Shaping a nanobody against YoeB

A glutamate juts from a helix of YoeB, a putative mRNA interferase from Capnocytophaga, placing a negative charge right beside a patch of leucine, valine and isoleucine side chains. That helical surface and a neighboring strand form the site for the 125-residue nanobody followed here. All structures and binding outcomes below are computed predictions, with nothing measured in an assay.

The target sequence is: MDTSEIELFSVQISQEALEDLKIVNKSGTPAVKKKIERIIQELQIAPEKGVGAPELLKGKEGQVWSRTLNKKDRIVYEVIEDEKMVIISQFLGHYEDK

The starting nanobody is: EVQLVESGGGLVQPGGSLRLSCAASRFTISGYYMYWVRQAPGKGLEWVSEIENIDGTTKYPDSVKGRFTISRDNAKNTLYLQMNSLRPEDTAVYYCAASLFFKLNPSSLGDLAYRGQGTLVTVSS

Backbone model:
Amino acid sequence: MDTSEIELFSVQISQEALEDLKIVNKSGTPAVKKKIERIIQELQIAPEKGVGAPELLKGKEGQVWSRTLNKKDRIVYEVIEDEKMVIISQFLGHYEDK
Amino acid sequence: EVQLVESGGGLVQPGGSLRLSCAASRFTISGYYMYWVRQAPGKGLEWVSEIENIDGTTKYPDSVKGRFTISRDNAKNTLYLQMNSLRPEDTAVYYCAASLFFKLNPSSLGDLAYRGQGTLVTVSS
Repeated sequence: MDTSEIELFSVQISQEALEDLKIVNKSGTPAVKKKIERIIQELQIAPEKGVGAPELLKGKEGQVWSRTLNKKDRIVYEVIEDEKMVIISQFLGHYEDK
Repeated sequence: EVQLVESGGGLVQPGGSLRLSCAASRFTISGYYMYWVRQAPGKGLEWVSEIENIDGTTKYPDSVKGRFTISRDNAKNTLYLQMNSLRPEDTAVYYCAASLFFKLNPSSLGDLAYRGQGTLVTVSS
């Protein structure tokens, strides 16, 4: 099935995630940037499938997913199926690495 | 299906002005570097303006600097190009385009995440 036969998801980027994008733009590797771009295209088609090992997060209200970007960073997003919408809340790990 | 739609093109005399609009759907432009590029008949793509995603810093090549102004309205999810002091060499199909990350030379539409179908600007007496 190609994208011309299905309605695409609207992908929105939260205020918090926009600040993460600024950091990625300044200091992210080309590989991480390409992976983010690919993931966003995949989110428009099928939010549950694609690169970065999509994982539904437990303990969250709603359909909150993550995908791995690298060892310490992941994309976190919520899928709102009724509205055909994805809201990206995070691009970087806000955790301290080991 | 189409995520950017350009409008506002038309026929204008040299020295005249036009304002192009680019309405975005299925994504929010606030997270993207937004571009206007143009293609004159029988020629390749030429970058004509950029607005940075978060800071809103604008950039232009010398060929249009001082005459063209890119802007955006995030609440309306719309990008604009104000074109003043138009010249016959500005005749082209104008496309808006988006990328999450900076593109050093966005002279290829394949380097941009999204683009519209274009709007024709003709500058002729």

Numbering is sequential along each chain and follows no antibody scheme. At the start, the binder's R26 and T28 in CDR1 pair their backbones with target strand residue V11, and its Y33 hydrogen bonds to target N25. In CDR3, L100 and F101 lie against the helical surface that carries the glutamate, E37, while Y114 hydrogen bonds to target Q44. Each step edits the best nanobody so far, called the working design, and is compared with it.

What happens when T28S and G31Q enter CDR1 together? Predicted affinity increases, and both edits are kept. T28 pairs with the backbone of target V11 and rests on Q12, whereas S28 hydrogen bonds to Q12. G31 only grazes target I13, L18 and L21, but Q31 hydrogen bonds to the I13 backbone and lies against I13 and L18. Glutamine offers reach and a polar tip that glycine lacks, although this step cannot divide the credit between the edits.

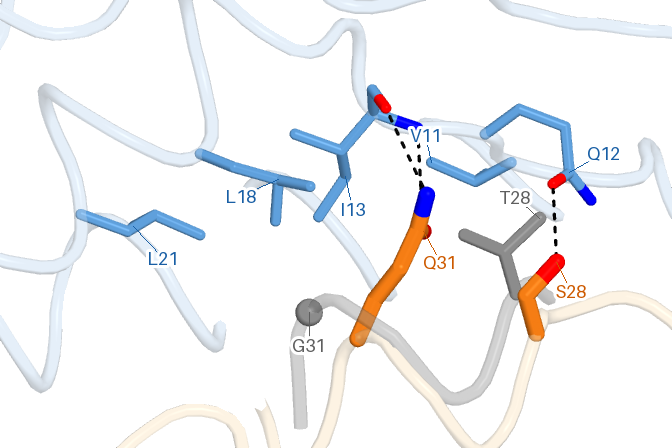
G31Q and T28S are shown with old side chains in gray, new ones in orange, and target V11, Q12, I13, L18 and L21 in blue. These views use one predicted model apiece and draw its polar contacts as dashes; the text follows the consensus of the predictions, so the two can differ.

How does F27M, in the same loop, fare? It sharply decreases predicted affinity and is dropped. F27 makes only glancing contact with target V11 and Q12, yet with methionine the nanobody has no reliable modelled placement. The ring may support the shape of CDR1, something its target contacts cannot show.

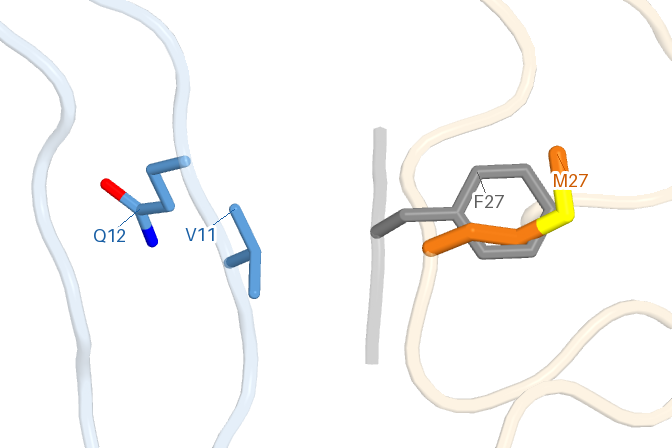
F27M is shown beside target V11 and Q12.

What about F27Q together with Y114L in CDR3? Predicted affinity decreases steeply, so neither is kept. The edits remove both the ring near the target strand and the tyrosine that leans on and hydrogen bonds to target Q44. The resulting complex is too uncertain to read, and either edit could be responsible.

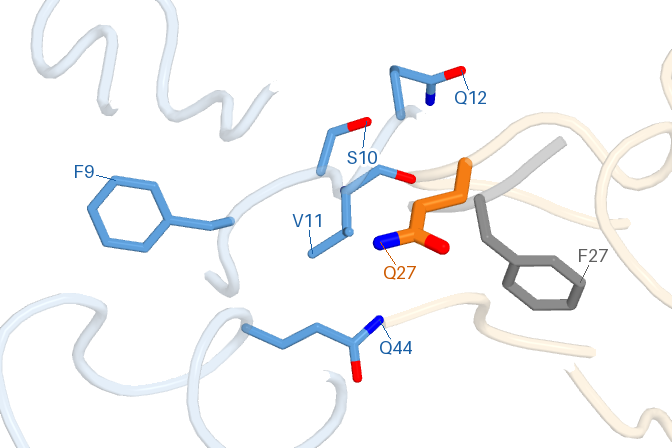
F27Q, laid onto the earlier design's pose, appears with target F9, S10, V11, Q12 and Q44.

Does F102D in CDR3 make a difference? It increases predicted affinity and joins the working design. Both phenylalanine and aspartate hydrogen bond to target N25 through their backbone, so the contacts do not explain the gain. Perhaps a small, charged side chain suits a position where a greasy ring finds nothing on the target to cover.

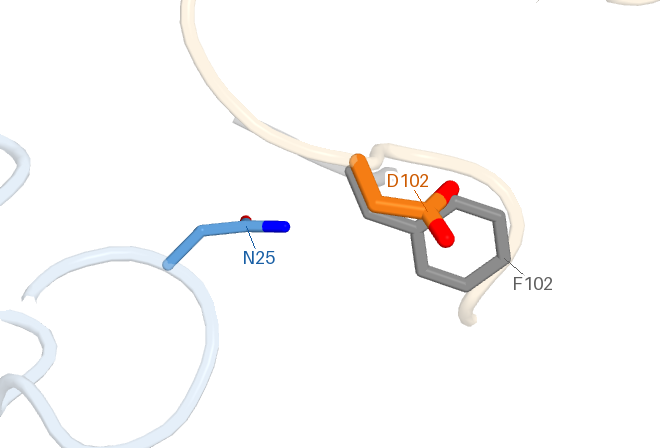
F102D is drawn next to target N25.

Back in CDR1, what does Y32N do? The result is a large decrease in predicted affinity, and tyrosine stays. Y32 just brushes target I40, and N32 holds no lasting contact with the target. Elsewhere, hydrogen bonds vanish between binder Q3 and target Q44, and between binder S28 and target Q12. These losses suggest that the ring helps position other parts of the binder.

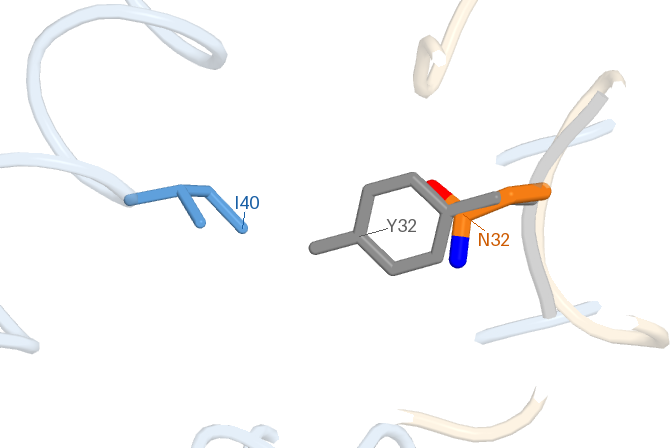
Y32N appears with target I40.

How do Q31F in CDR1 and F101M in CDR3 work as a pair? Predicted affinity decreases greatly, and both are discarded. Phenylalanine cannot reproduce the side-chain hydrogen bond from Q31 to target I13. Methionine, meanwhile, replaces a ring nestled among target L21, V24, N25, K33, I36 and E37. No dependable pose emerges, and the costs of the two edits cannot be separated.

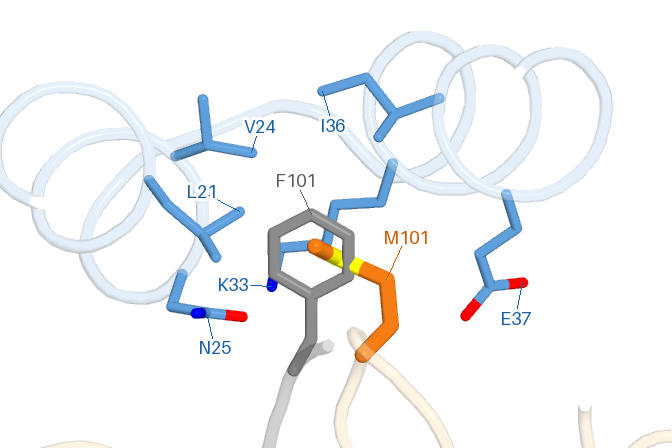
F101M is shown among target L21, V24, N25, K33, I36 and E37.

What follows from combining Y32I with D102H? A steep decrease in predicted affinity leaves the working design as it is. H102 retains the backbone hydrogen bond to target N25, while I32 loses the tyrosine's faint touch on target I40. The bond from binder S28 to target Q12 also goes. The resemblance to Y32N points toward the missing ring, though histidine may contribute.

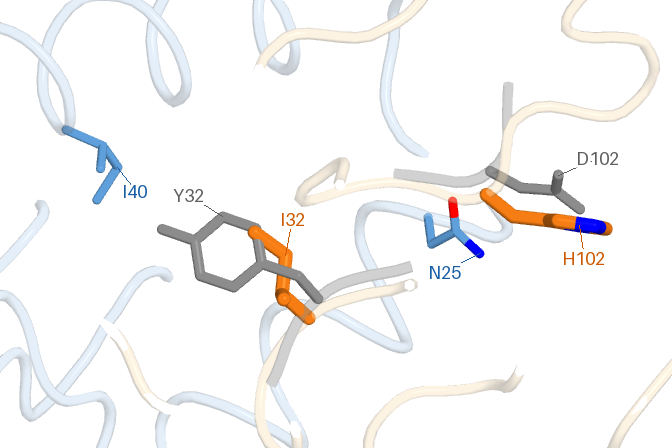
D102H and Y32I are drawn with target N25 and I40.

What is the effect of Y33V in CDR1? Predicted affinity decreases sharply, and the edit is set aside. Y33 rests against target N25 and hydrogen bonds to it, but V33 makes no consistent target contact, and binder S28 loses its bond to target Q12. Valine is probably too short for this job, and its side chain has no polar group to offer an asparagine.

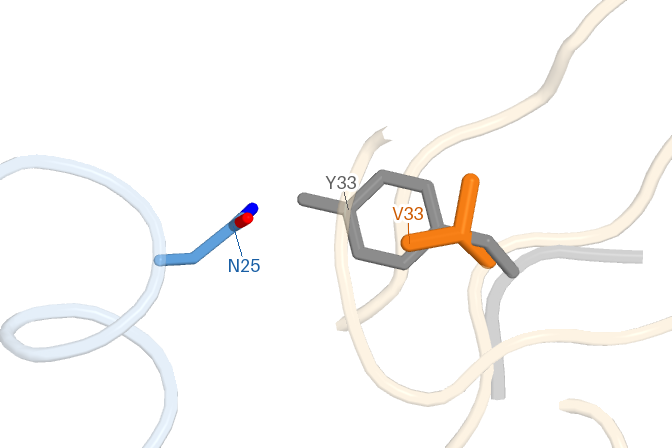
Y33V is shown alongside target N25.

How does the design respond to F101A in CDR3? Its predicted affinity decreases greatly, so F101 remains. Alanine leaves just a methyl group where the ring spans the target's helical patch, from L21 and V24 across to I36 and E37. The nanobody can no longer be placed with confidence. Because this edit comes alone, it supports reading F101 as a hydrophobic anchor.

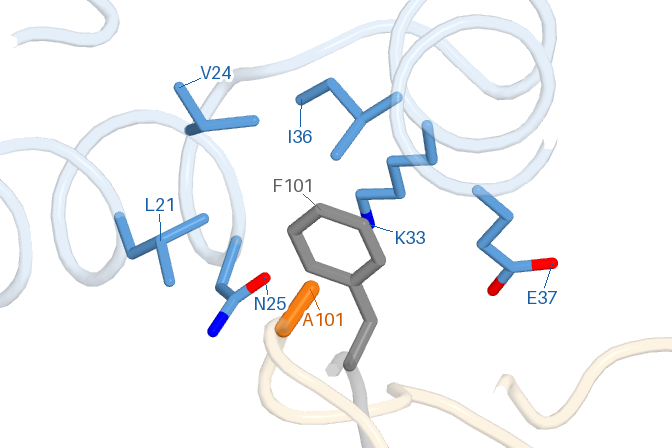
F101A appears amid target L21, V24, N25, K33, I36 and E37.

And alanine in CDR1, with Q31A? Predicted affinity decreases, and glutamine is retained. A31 still touches target I13, but gives up the hydrogen bond to its backbone and the contact with target L18. The glutamine's length and amide therefore seem to be useful here.

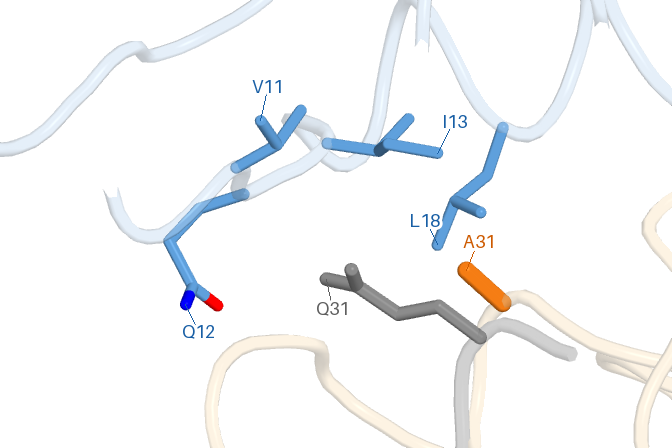
Q31A is drawn with target V11, Q12, I13 and L18.

Where do F27G and Y33H lead together? They bring a large decrease in predicted affinity, and neither goes forward. G27 loses the ring's light contact with the target strand, and H33 only skims target N25, without the tyrosine's hydrogen bond. Binder Q3, R26 and S28 also lose their bonds to target Q44, V11 and Q12, respectively. A loosened CDR1 would fit this pattern, but neither edit can be singled out.

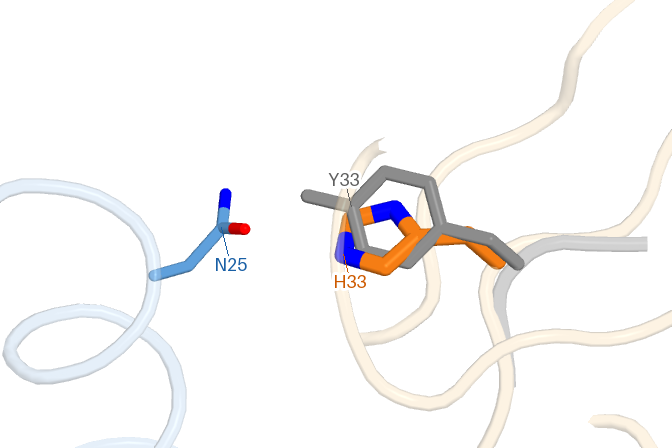
Y33H is shown next to target N25.

What comes of Y32F, which removes a hydroxyl from CDR1? Predicted affinity increases, and F32 enters the working design. The tyrosine's slight contact with target I40 is gone, and F32 has no persistent target partner. The gains appear elsewhere: binder E1 settles against target L8 and hydrogen bonds to its backbone, and the backbone of binder R26 bonds to target Q44. Taken with the asparagine and isoleucine variants, this suggests that an aromatic ring here helps indirectly, by shaping the binder.

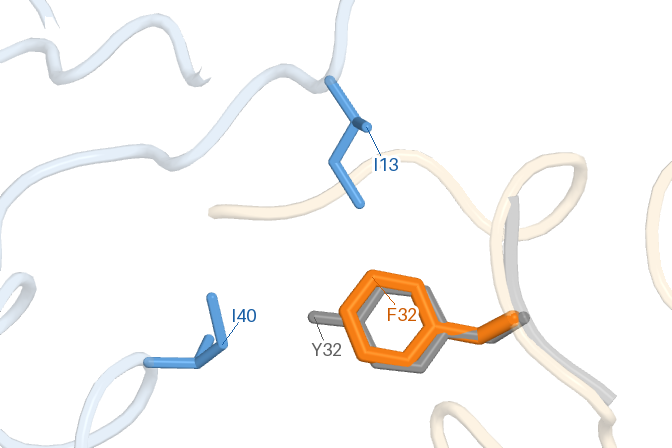
Y32F appears with target I13 and I40.

How does Q31K compare? Predicted affinity decreases steeply, and the edit is rejected. Lysine preserves the hydrogen bond to the target I13 backbone and the contact with L18, but no longer fits snugly against I13. Binder E1 and S28 lose their hydrogen bonds to target L8 and Q12, and binder R26 comes away from target S10. The bond to I13 is apparently not enough, and the added length or charge may disturb the fit along the strand.

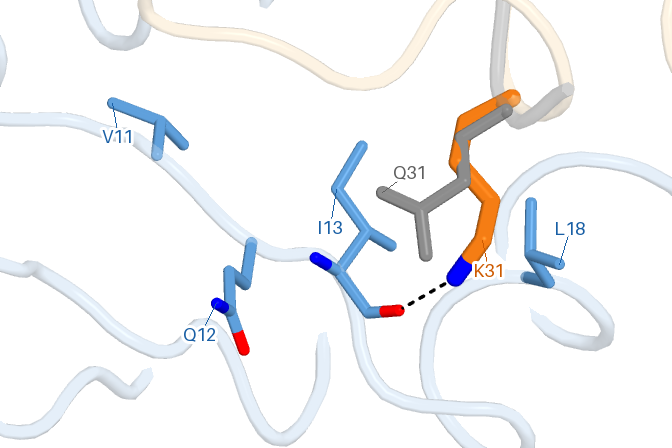
Q31K is shown with target V11, Q12, I13 and L18.

What does K103F change in CDR3? It decreases predicted affinity, so lysine stays. K103 forms a salt bridge with target E37, which phenylalanine hardly reaches. The backbone of binder L100 gains a hydrogen bond to E37, while binder E1 loses its bond to target L8. The likeliest cost is removing a positive partner for the exposed glutamate.

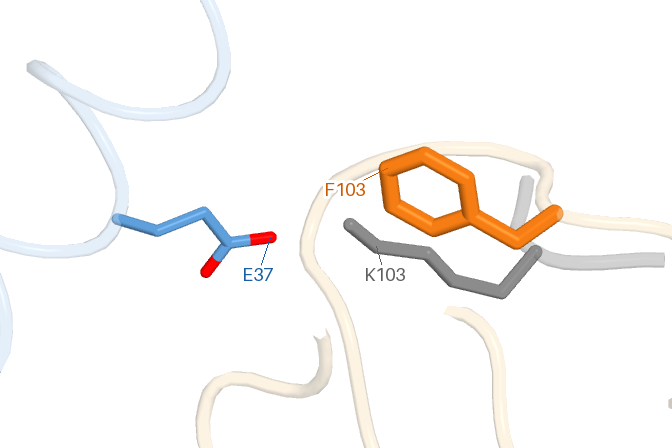
K103F is drawn beside target E37.

What if CDR1 takes Q31L? A large decrease in predicted affinity follows, and the working design keeps Q31. Leucine still lies against target I13 and L18, but its side chain cannot hydrogen bond to the I13 backbone. Binder E1 loses its bond to target L8, and binder Q3 and R26 lose their packing against target L8 and S10. Across the variants at this position, glutamine seems best able to combine a close fit with a neutral hydrogen bonding group.

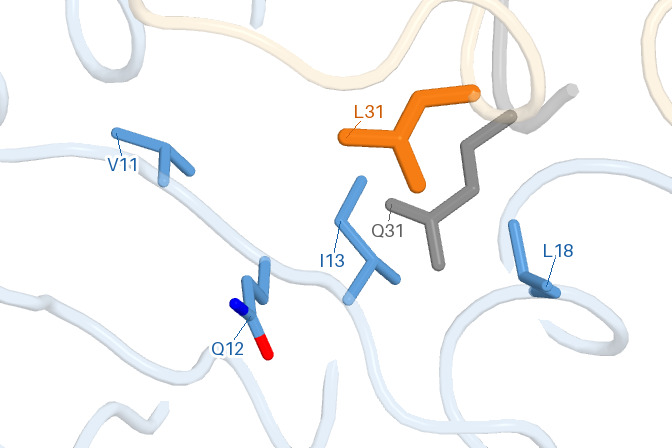
Q31L appears alongside target V11, Q12, I13 and L18.

How does Y114W in CDR3 turn out? Predicted affinity increases, and the edit is kept. Tryptophan preserves the tyrosine's hydrogen bond to target Q44 and also spreads over E37, I40 and Q41 on that helix. Binder L100 and A113 close in on target E37, with L100 adding a backbone hydrogen bond. The larger ring plausibly helps by covering more helix while still offering a polar group.

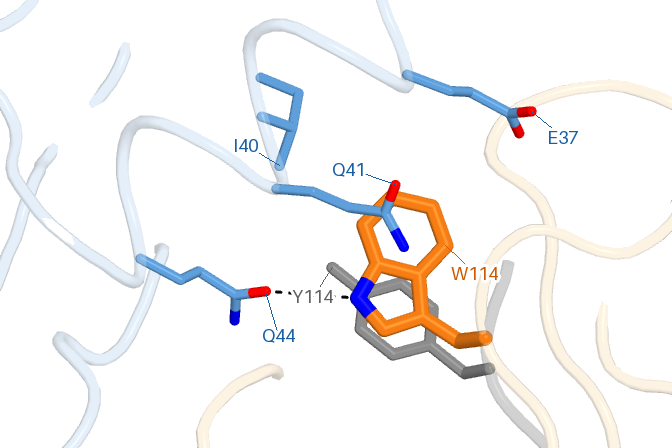
Y114W is shown with target E37, I40, Q41 and Q44.

The best design of the series carries T28S, G31Q, Y32F, F102D and Y114W. Its predicted affinity is far higher than that of the start, and its interface is modelled with confidence.

Its sequence is: EVQLVESGGGLVQPGGSLRLSCAASRFSISQFYMYWVRQAPGKGLEWVSEIENIDGTTKYPDSVKGRFTISRDNAKNTLYLQMNSLRPEDTAVYYCAASLFDKLNPSSLGDLAWRGQGTLVTVSS

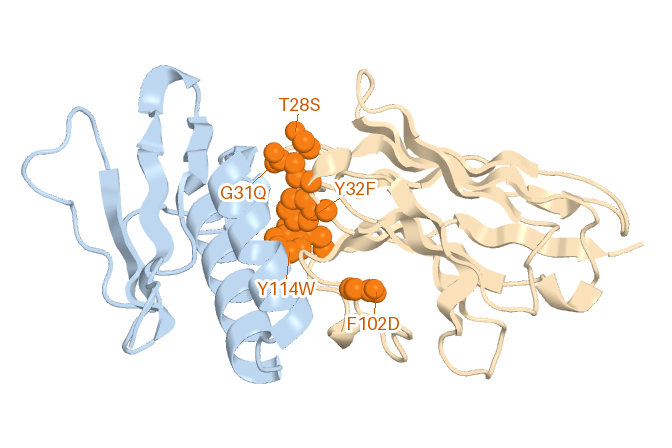
The whole final complex is shown with the target in pale blue, the binder in pale orange, and side chains that differ from the start as orange spheres.

Along the target's strand, the predictions favor a binder that supplies well-placed hydrogen bonds. Binder R26 pairs with the backbone of target V11 and forms a salt bridge with nearby E7, while a glutamine at binder position 31 reaches the backbone of target I13. Binder S28 bonds to target Q12, though its benefit is never tested alone. On the helices, the predictions favor large aromatic side chains: binder F101 in the hydrophobic patch, W114 beside target I40 and Q44, and Y33 at target N25. They also favor a positive charge at binder position 103, facing target E37.

Side chains with little target contact matter too, with phenylalanine preferred at binder positions 27 and 32 and aspartate at 102 among those tried. For higher predicted affinity, avoid shrinking the binder's F101 or Y33, removing the rings at 27 or 32, swapping Q31 for a short, greasy or positively charged residue, or taking away the lysine that meets the target's glutamate.